Scientist: The target is an Afifella protein with an antitoxin Xre/MbcA/ParS-like toxin-binding domain, and the binder is a 71-residue minibinder.

The target sequence is MKNENKALPAKVTVRDDQMDKPTMDEFLASARQLLDQYQRQPHQTPETITTLPGYHEMLEAAVECGLSGPDVELDSEFSCRSPEWIAGASAEERRKWLHSVVRAERWNSEYPMAVLEALEGGQLAALVRGMAVDAPAK

The starting binder is SEVEYIIYMFQRYARFHKRIAKNMSPEERKKFAEKGYKHMLKKYKELEKEYELSDEIIKFFEELMEEVLNL

The two are predicted to dock like this:
Amino acid sequence: MKNENKALPAKVTVRDDQMDKPTMDEFLASARQLLDQYQRQPHQTPETITTLPGYHEMLEAAVECGLSGPDVELDSEFSCRSPEWIAGASAEERRKWLHSVVRAERWNSEYPMAVLEALEGGQLAALVRGMAVDAPAK
Amino acid sequence: SEVEYIIYMFQRYARFHKRIAKNMSPEERKKFAEKGYKHMLKKYKELEKEYELSDEIIKFFEELMEEVLNL
Repeated sequence: MKNENKALPAKVTVRDDQMDKPTMDEFLASARQLLDQYQRQPHQTPETITTLPGYHEMLEAAVECGLSGPDVELDSEFSCRSPEWIAGASAEERRKWLHSVVRAERWNSEYPMAVLEALEGGQLAALVRGMAVDAPAK
Repeated sequence: SEVEYIIYMFQRYARFHKRIAKNMSPEERKKFAEKGYKHMLKKYKELEKEYELSDEIIKFFEELMEEVLNL
């Protein structure tokens, strides 16, 4: 499994706001977009959540940046994690959680529940906040 | 453990619908419940074709589907 798609760029992104992983920034941007779209229209169902532009963009970015993939370990308790757990989790634990969300969405793409659960429960917001803190300073 | 994962996913269906339905009006909730039930039934029929499910598992799936239908 690859944690870093282009893991070997120079240390340019260590300058605070330049990311070593452009696809990580793309994931975070799409996740923030989805969070904003949900806040404006919180009455979503499995039938409507996929019409939010950030929905597919975020899921695709998660795969493209390597946060989700066939070799990532599943979090068997992902649907029971609280936002507080996600905020305190390690980067690896957050990655397993996110991968499990993506995997569950693929398992039943006709009636997707996992992203909507994470939006409604606050887990996606906690993930984005935690990943933003991890990247440049830690 | 494929069957265990499927059981877990059906439990998620029930829990999910209860959570999403909390802020719905009674009429919205009924429509949502009916769609959720139809979807679970469709998935149940697909699984029934691919797996030989025990009577205990079948009853458990039926109970979960009834929970969703009766939101």

Where does it sit?

Colleague: Its first two helices lie across target helices and loops, around Trp107, Tyr111 and Met113, with acidic Glu117 and Glu120 alongside. Every structure and change in binding here is computed, not measured.

Scientist: After H39W and K43Y, how well does it bind?

Colleague: Probably far less well. On the binder's second helix, His39 hydrogen-bonds to target Asn108 and touches Tyr111, while Lys43 rests on Trp107. The candidate has no reliable docked position. Two bulky rings may crowd this patch, though neither is tested alone.

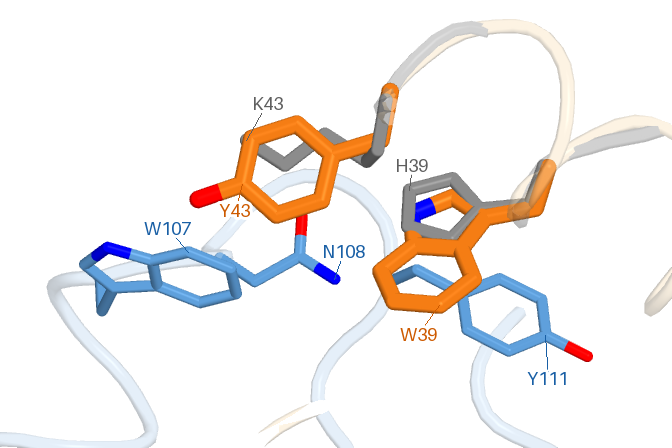
H39W and K43Y laid onto the earlier pose near Trp107, Asn108 and Tyr111, with old side chains gray, new ones orange and target residues blue. These views use one predicted model apiece and draw its polar contacts as dashes; only those that persist from model to model count as bonds in the text.

Scientist: How does L47H compare with the working design?

Colleague: It is predicted to bind much more weakly, with no dependable pose. The binder's Leu47, on helix two, has no consistent target contact to lose, so contacts don't explain this. We keep the starting sequence.

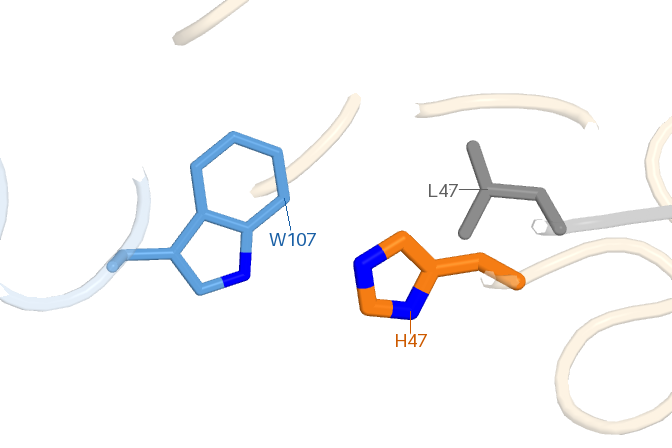
L47H beside target Trp107.

Scientist: With Y5F and F16V, would binding get stronger?

Colleague: Yes, it is predicted to, and both carry forward. On helix one, Tyr5 touches only target Trp107, whereas Phe5 meets Phe78, Arg103 and Ala104. Shedding the hydroxyl may let the ring settle there. Val16 keeps Phe16's contacts with target Met113 and Glu117 but gives up Pro46 and Leu116. Binder Glu2 also gains a salt bridge to Arg103. Either mutation could be responsible.

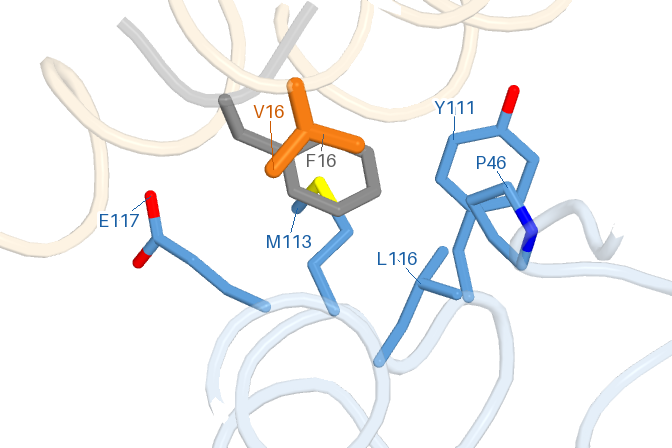
F16V near target Pro46, Met113, Leu116 and Glu117.

Scientist: How does it fare after M9Q?

Colleague: Probably better, so Gln9 joins the working design. Like methionine, it lies on helix one against target Ala104 and Trp107. Glutamine offers similar reach with a polar tip, which might suit a partly exposed spot, but the unchanged contacts give no clear reason.

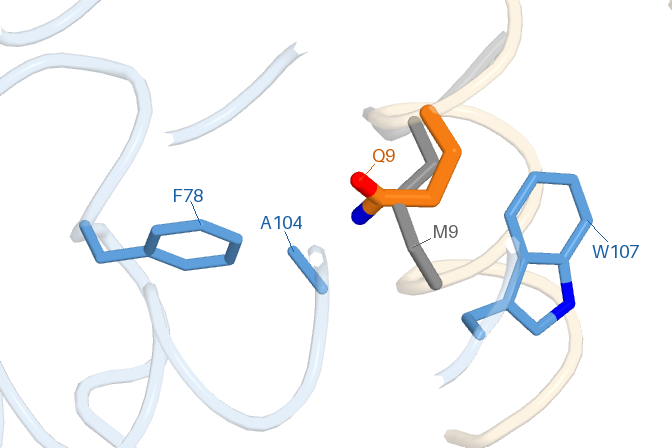
M9Q with target Phe78, Ala104 and Trp107.

Scientist: How does a candidate with Q9W and Y13F compare?

Colleague: Its predicted binding is far weaker, and it finds no convincing placement. Tryptophan may be too large for Gln9's space beside target Ala104 and Trp107. One turn along, binder Tyr13 touches Trp107, Tyr111 and Met113 and hydrogen-bonds to Asn108, a bond phenylalanine's side chain cannot make.

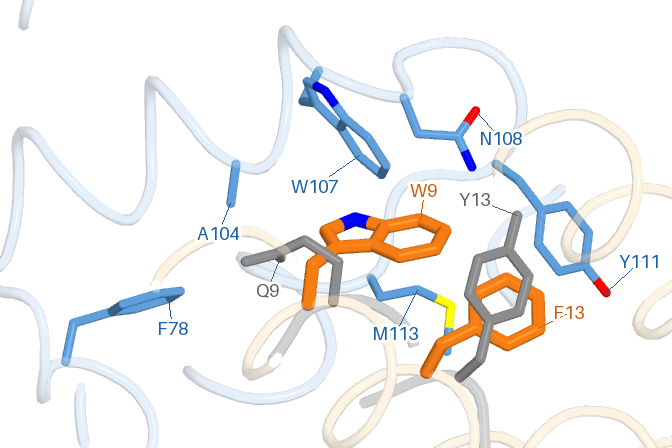
Q9W and Y13F near target Ala104, Trp107, Asn108 and Met113.

Scientist: Would I20M strengthen binding?

Colleague: No, it is expected to stay about the same. Ile20, late in helix one, only grazes the target. Flexible methionine reaches target Thr45 and Leu116, but binder Phe32 loses Thr45, so it may be an even trade. Ile20 stays.

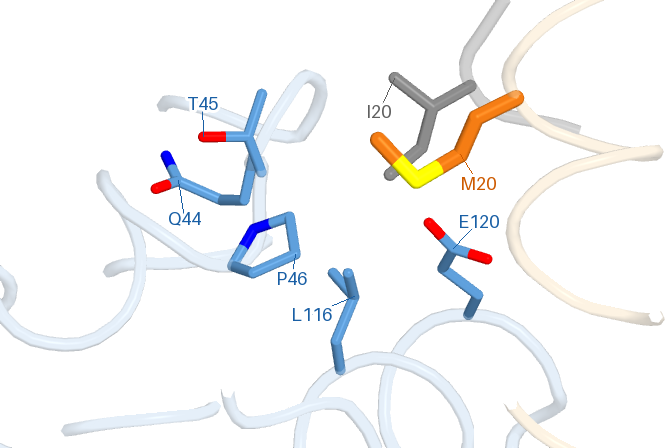
I20M near target Thr45, Pro46 and Leu116.

Scientist: How well does it bind after K35R and L47H?

Colleague: Probably better, and both are kept. On helix two, Arg35 preserves Lys35's salt bridge to target Glu47 while losing contact with Tyr111. His47 now lies against target Trp107 and hydrogen-bonds to it, which leucine's side chain cannot do. Yet L47H alone fared badly in the starting design, so its effect seems to depend on Arg35 or the intervening mutations.

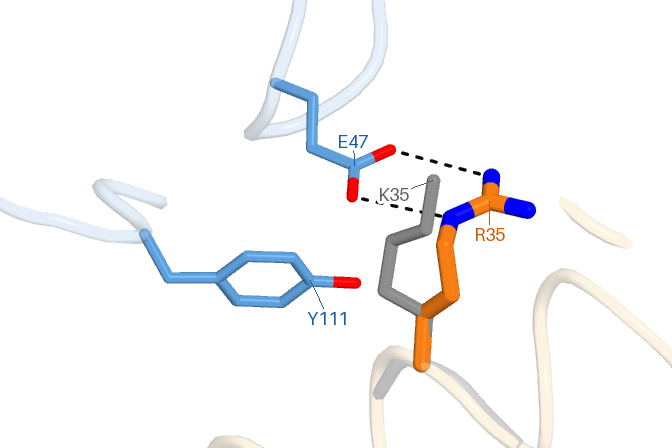
K35R with target Glu47 and Tyr111.

Scientist: How does G36S with H39Y compare?

Colleague: Much weaker, by prediction, with no trustworthy pose. Binder Gly36 just brushes target Tyr111, and His39, a turn along helix two, rests on that ring. Both replacements add bulk, perhaps where there is little room.

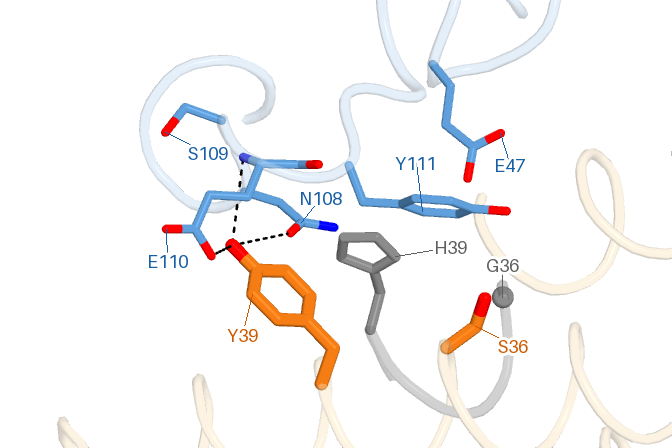
G36S and H39Y near target Asn108, Glu110 and Tyr111.

Scientist: Would Y13M, V16L, H17S and H39Y together tighten binding?

Colleague: No, predicted binding falls sharply, and no credible pose emerges. Binder Tyr13, His17 and His39 all touch target Tyr111, with Tyr13 hydrogen-bonding to Asn108 and His17 to Tyr111 itself. Val16 lies against Met113 and Glu117. This plausibly dismantles a fitted cluster, but four mutations leave the cause open.

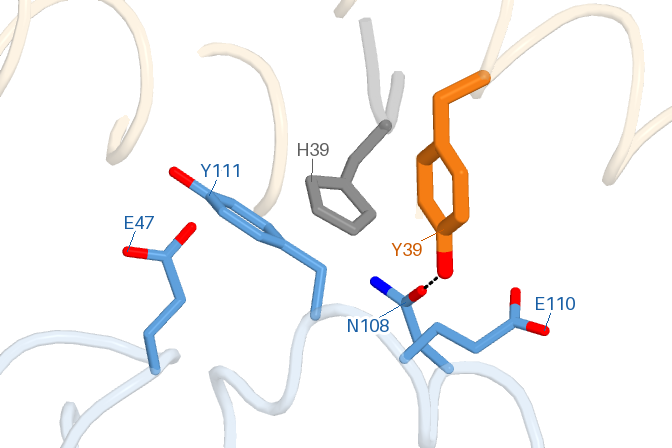
H39Y near target Asn108, Glu110 and Tyr111.

Scientist: What about binding after E2D and K43M?

Colleague: It is probably worse. At the start of helix one, the shorter Asp2 loses Glu2's salt bridge to target Arg103. Met43 still touches target Trp107 and Asn108, but lacks the amine for Lys43's hydrogen bond to the Trp107 backbone. Either loss could matter.

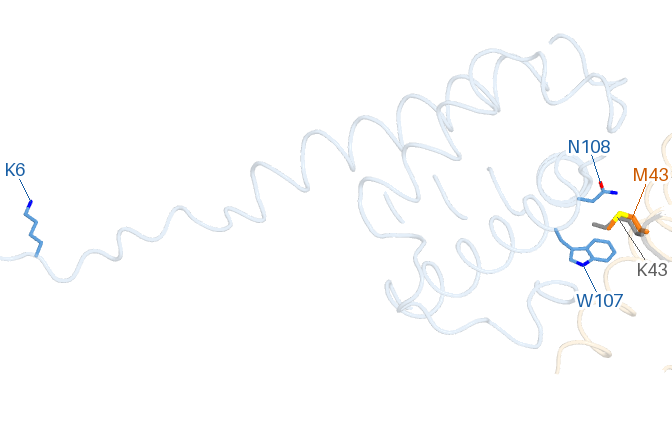
K43M beside target Trp107 and Asn108.

Scientist: How does a candidate carrying R12E and G36D compare?

Colleague: It is modelled as binding far more weakly, without a settled pose. Arg12, midway along helix one, touches target Phe78, Met113 and Ala114, hydrogen-bonds to Ser79 and pairs with Glu117. Reversing its charge would likely repel Glu117, while Asp36 adds bulk and charge beside target Tyr111.

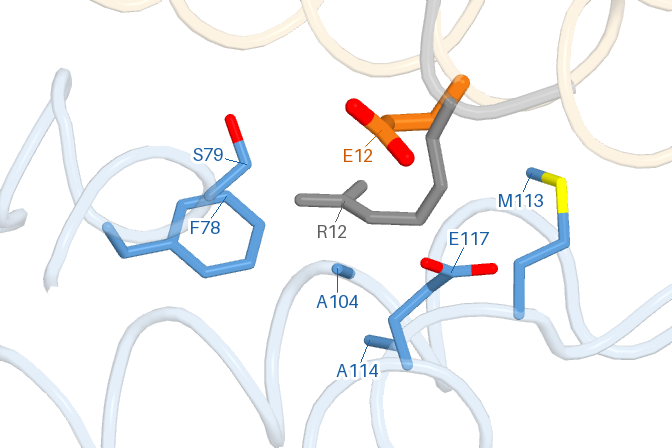
R12E among target Phe78, Ser79, Met113 and Glu117.

Scientist: Would K31R make binding stronger?

Colleague: No, the prediction is about the same. Neither side chain at this helix-two position steadily touches the target, and the charge is conserved. Lys31 stays.

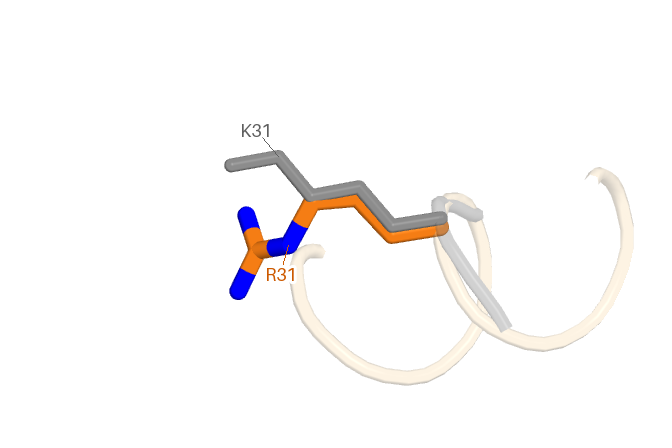
K31R, with no target residue close enough to draw.

Scientist: After F5Y and E46A, how well does it bind?

Colleague: Probably far less well. Binder Phe5 contacts target Phe78, Arg103, Ala104 and Trp107, while Tyr5 retains only Trp107, as in the starting design. That suggests the hydroxyl fits poorly. Position 46 makes no lasting target contact either way, but E46A could act through helix two.

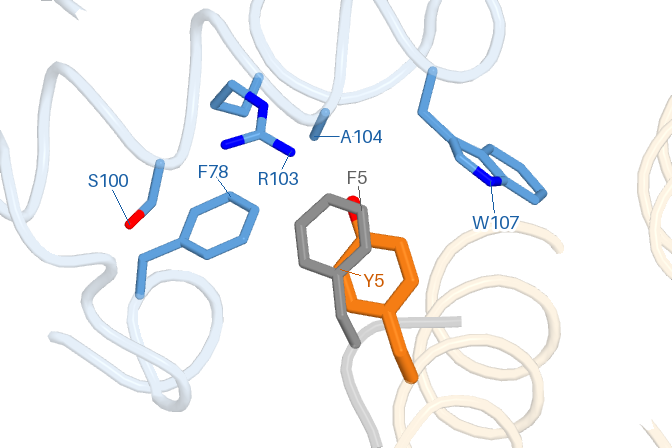
F5Y near target Phe78, Arg103, Ala104 and Trp107.

Scientist: How does F60K compare with the working design?

Colleague: It is predicted to bind more weakly. Position 60 is on the binder's third helix, and neither residue engages the target. Contacts don't account for the drop, though replacing a hydrophobic ring with a charge might unsettle the binder's fold.

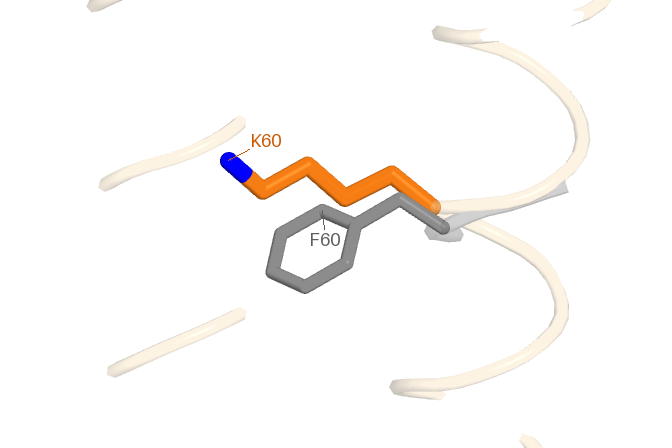
F60K, with no target residue near enough to show.

Scientist: Would E2R and K42L improve binding?

Colleague: No, computed binding stays about level, and neither is kept. Binder Glu2 loses its salt bridge to target Arg103, Lys42 loses its bridge to Glu110, and neither replacement finds a steady partner. Binder Phe32 gains contact with Pro46. Those bridges appear dispensable, which makes K43M the likelier cause of the drop with E2D.

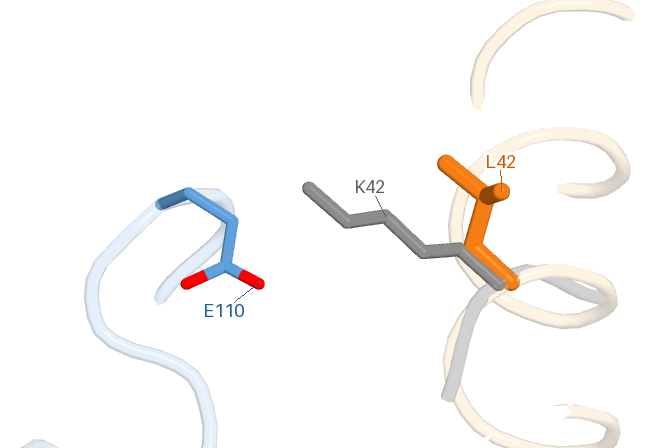
K42L beside target Glu110.

Scientist: How does it bind after Y8G, R19M, N23K and K49E?

Colleague: Probably better, and all four carry forward. At the end of helix one, Asn23 only skims target His43. The longer, positive Lys23 rests on it, hydrogen-bonds to the Pro42 backbone and forms a salt bridge with Glu120. Met19 keeps Arg19's contact with Glu120 but gives up its bridges to Glu117 and Glu120. Gly8 loses Tyr8's hydrogen bond to the target's Ser76 backbone, and position 49 has no steady contact before or after. Lys23 is a plausible contributor, but nothing isolates it.

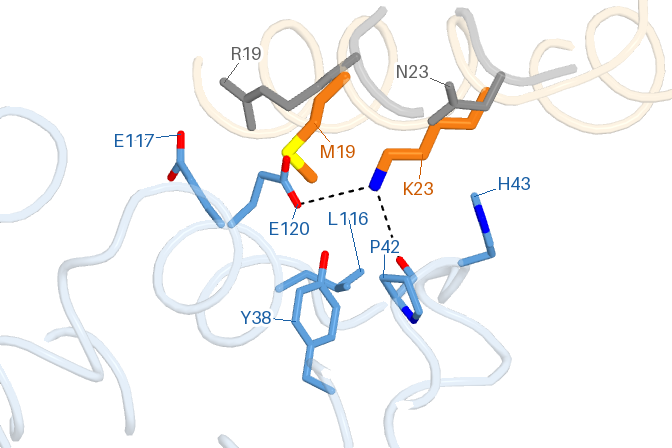
R19M and N23K near target Pro42, His43, Glu117 and Glu120.

Scientist: How does a candidate with Y13I and H39Y compare?

Colleague: Its predicted binding is much weaker. Binder Ile13 still touches target Met113, as Tyr13 does. Tyr39 retains His39's hydrogen bond to Asn108 and contact with Tyr111, but loses Glu110, and binder Arg12 no longer packs against Glu117. These modest shifts hardly explain so large a drop.

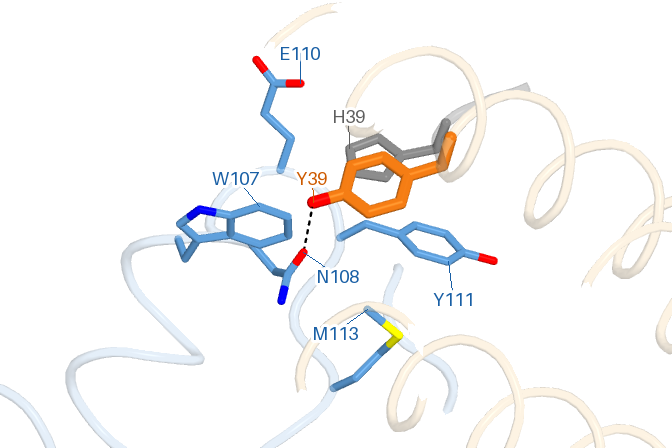
H39Y near target Asn108, Glu110 and Tyr111.

Scientist: Which design comes out best overall?

Colleague: The one carrying Y5F, Y8G, M9Q, F16V, R19M, N23K, K35R, L47H and K49E. It has a confidently modelled interface and is predicted to bind far better than the start.

Its sequence is SEVEFIIGQFQRYARVHKMIAKKMSPEERKKFAERGYKHMLKKYKEHEEEYELSDEIIKFFEELMEEVLNL

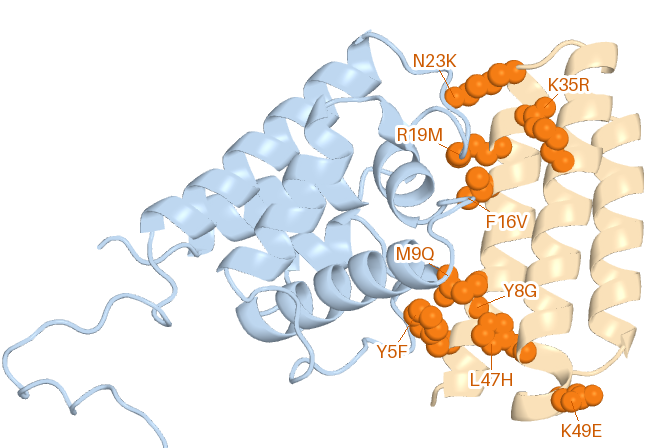
The final complex, with the target pale blue, the binder pale orange and side chains that differ from the start as orange spheres.

Scientist: So what does this target want from a binder?

Colleague: The predictions favor surrounding target Trp107 with a hydroxyl-free ring at binder position 5, glutamine at 9, lysine at 43 and, in this background, histidine at 47. Around target Asn108, Tyr111 and Met113, they favor keeping Tyr13, His17, His39 and tiny Gly36, with compact Val16 alongside. They also favor positive side chains facing the target's acids: Arg12 at Glu117, Lys23 at Glu120 and Arg35 at Glu47.

They argue against larger rings at 9 or 39, replacing Tyr13, a negative charge at 12, and lysine in place of Phe60. Most of these preferences come from combined mutations, so they are less certain for any single residue.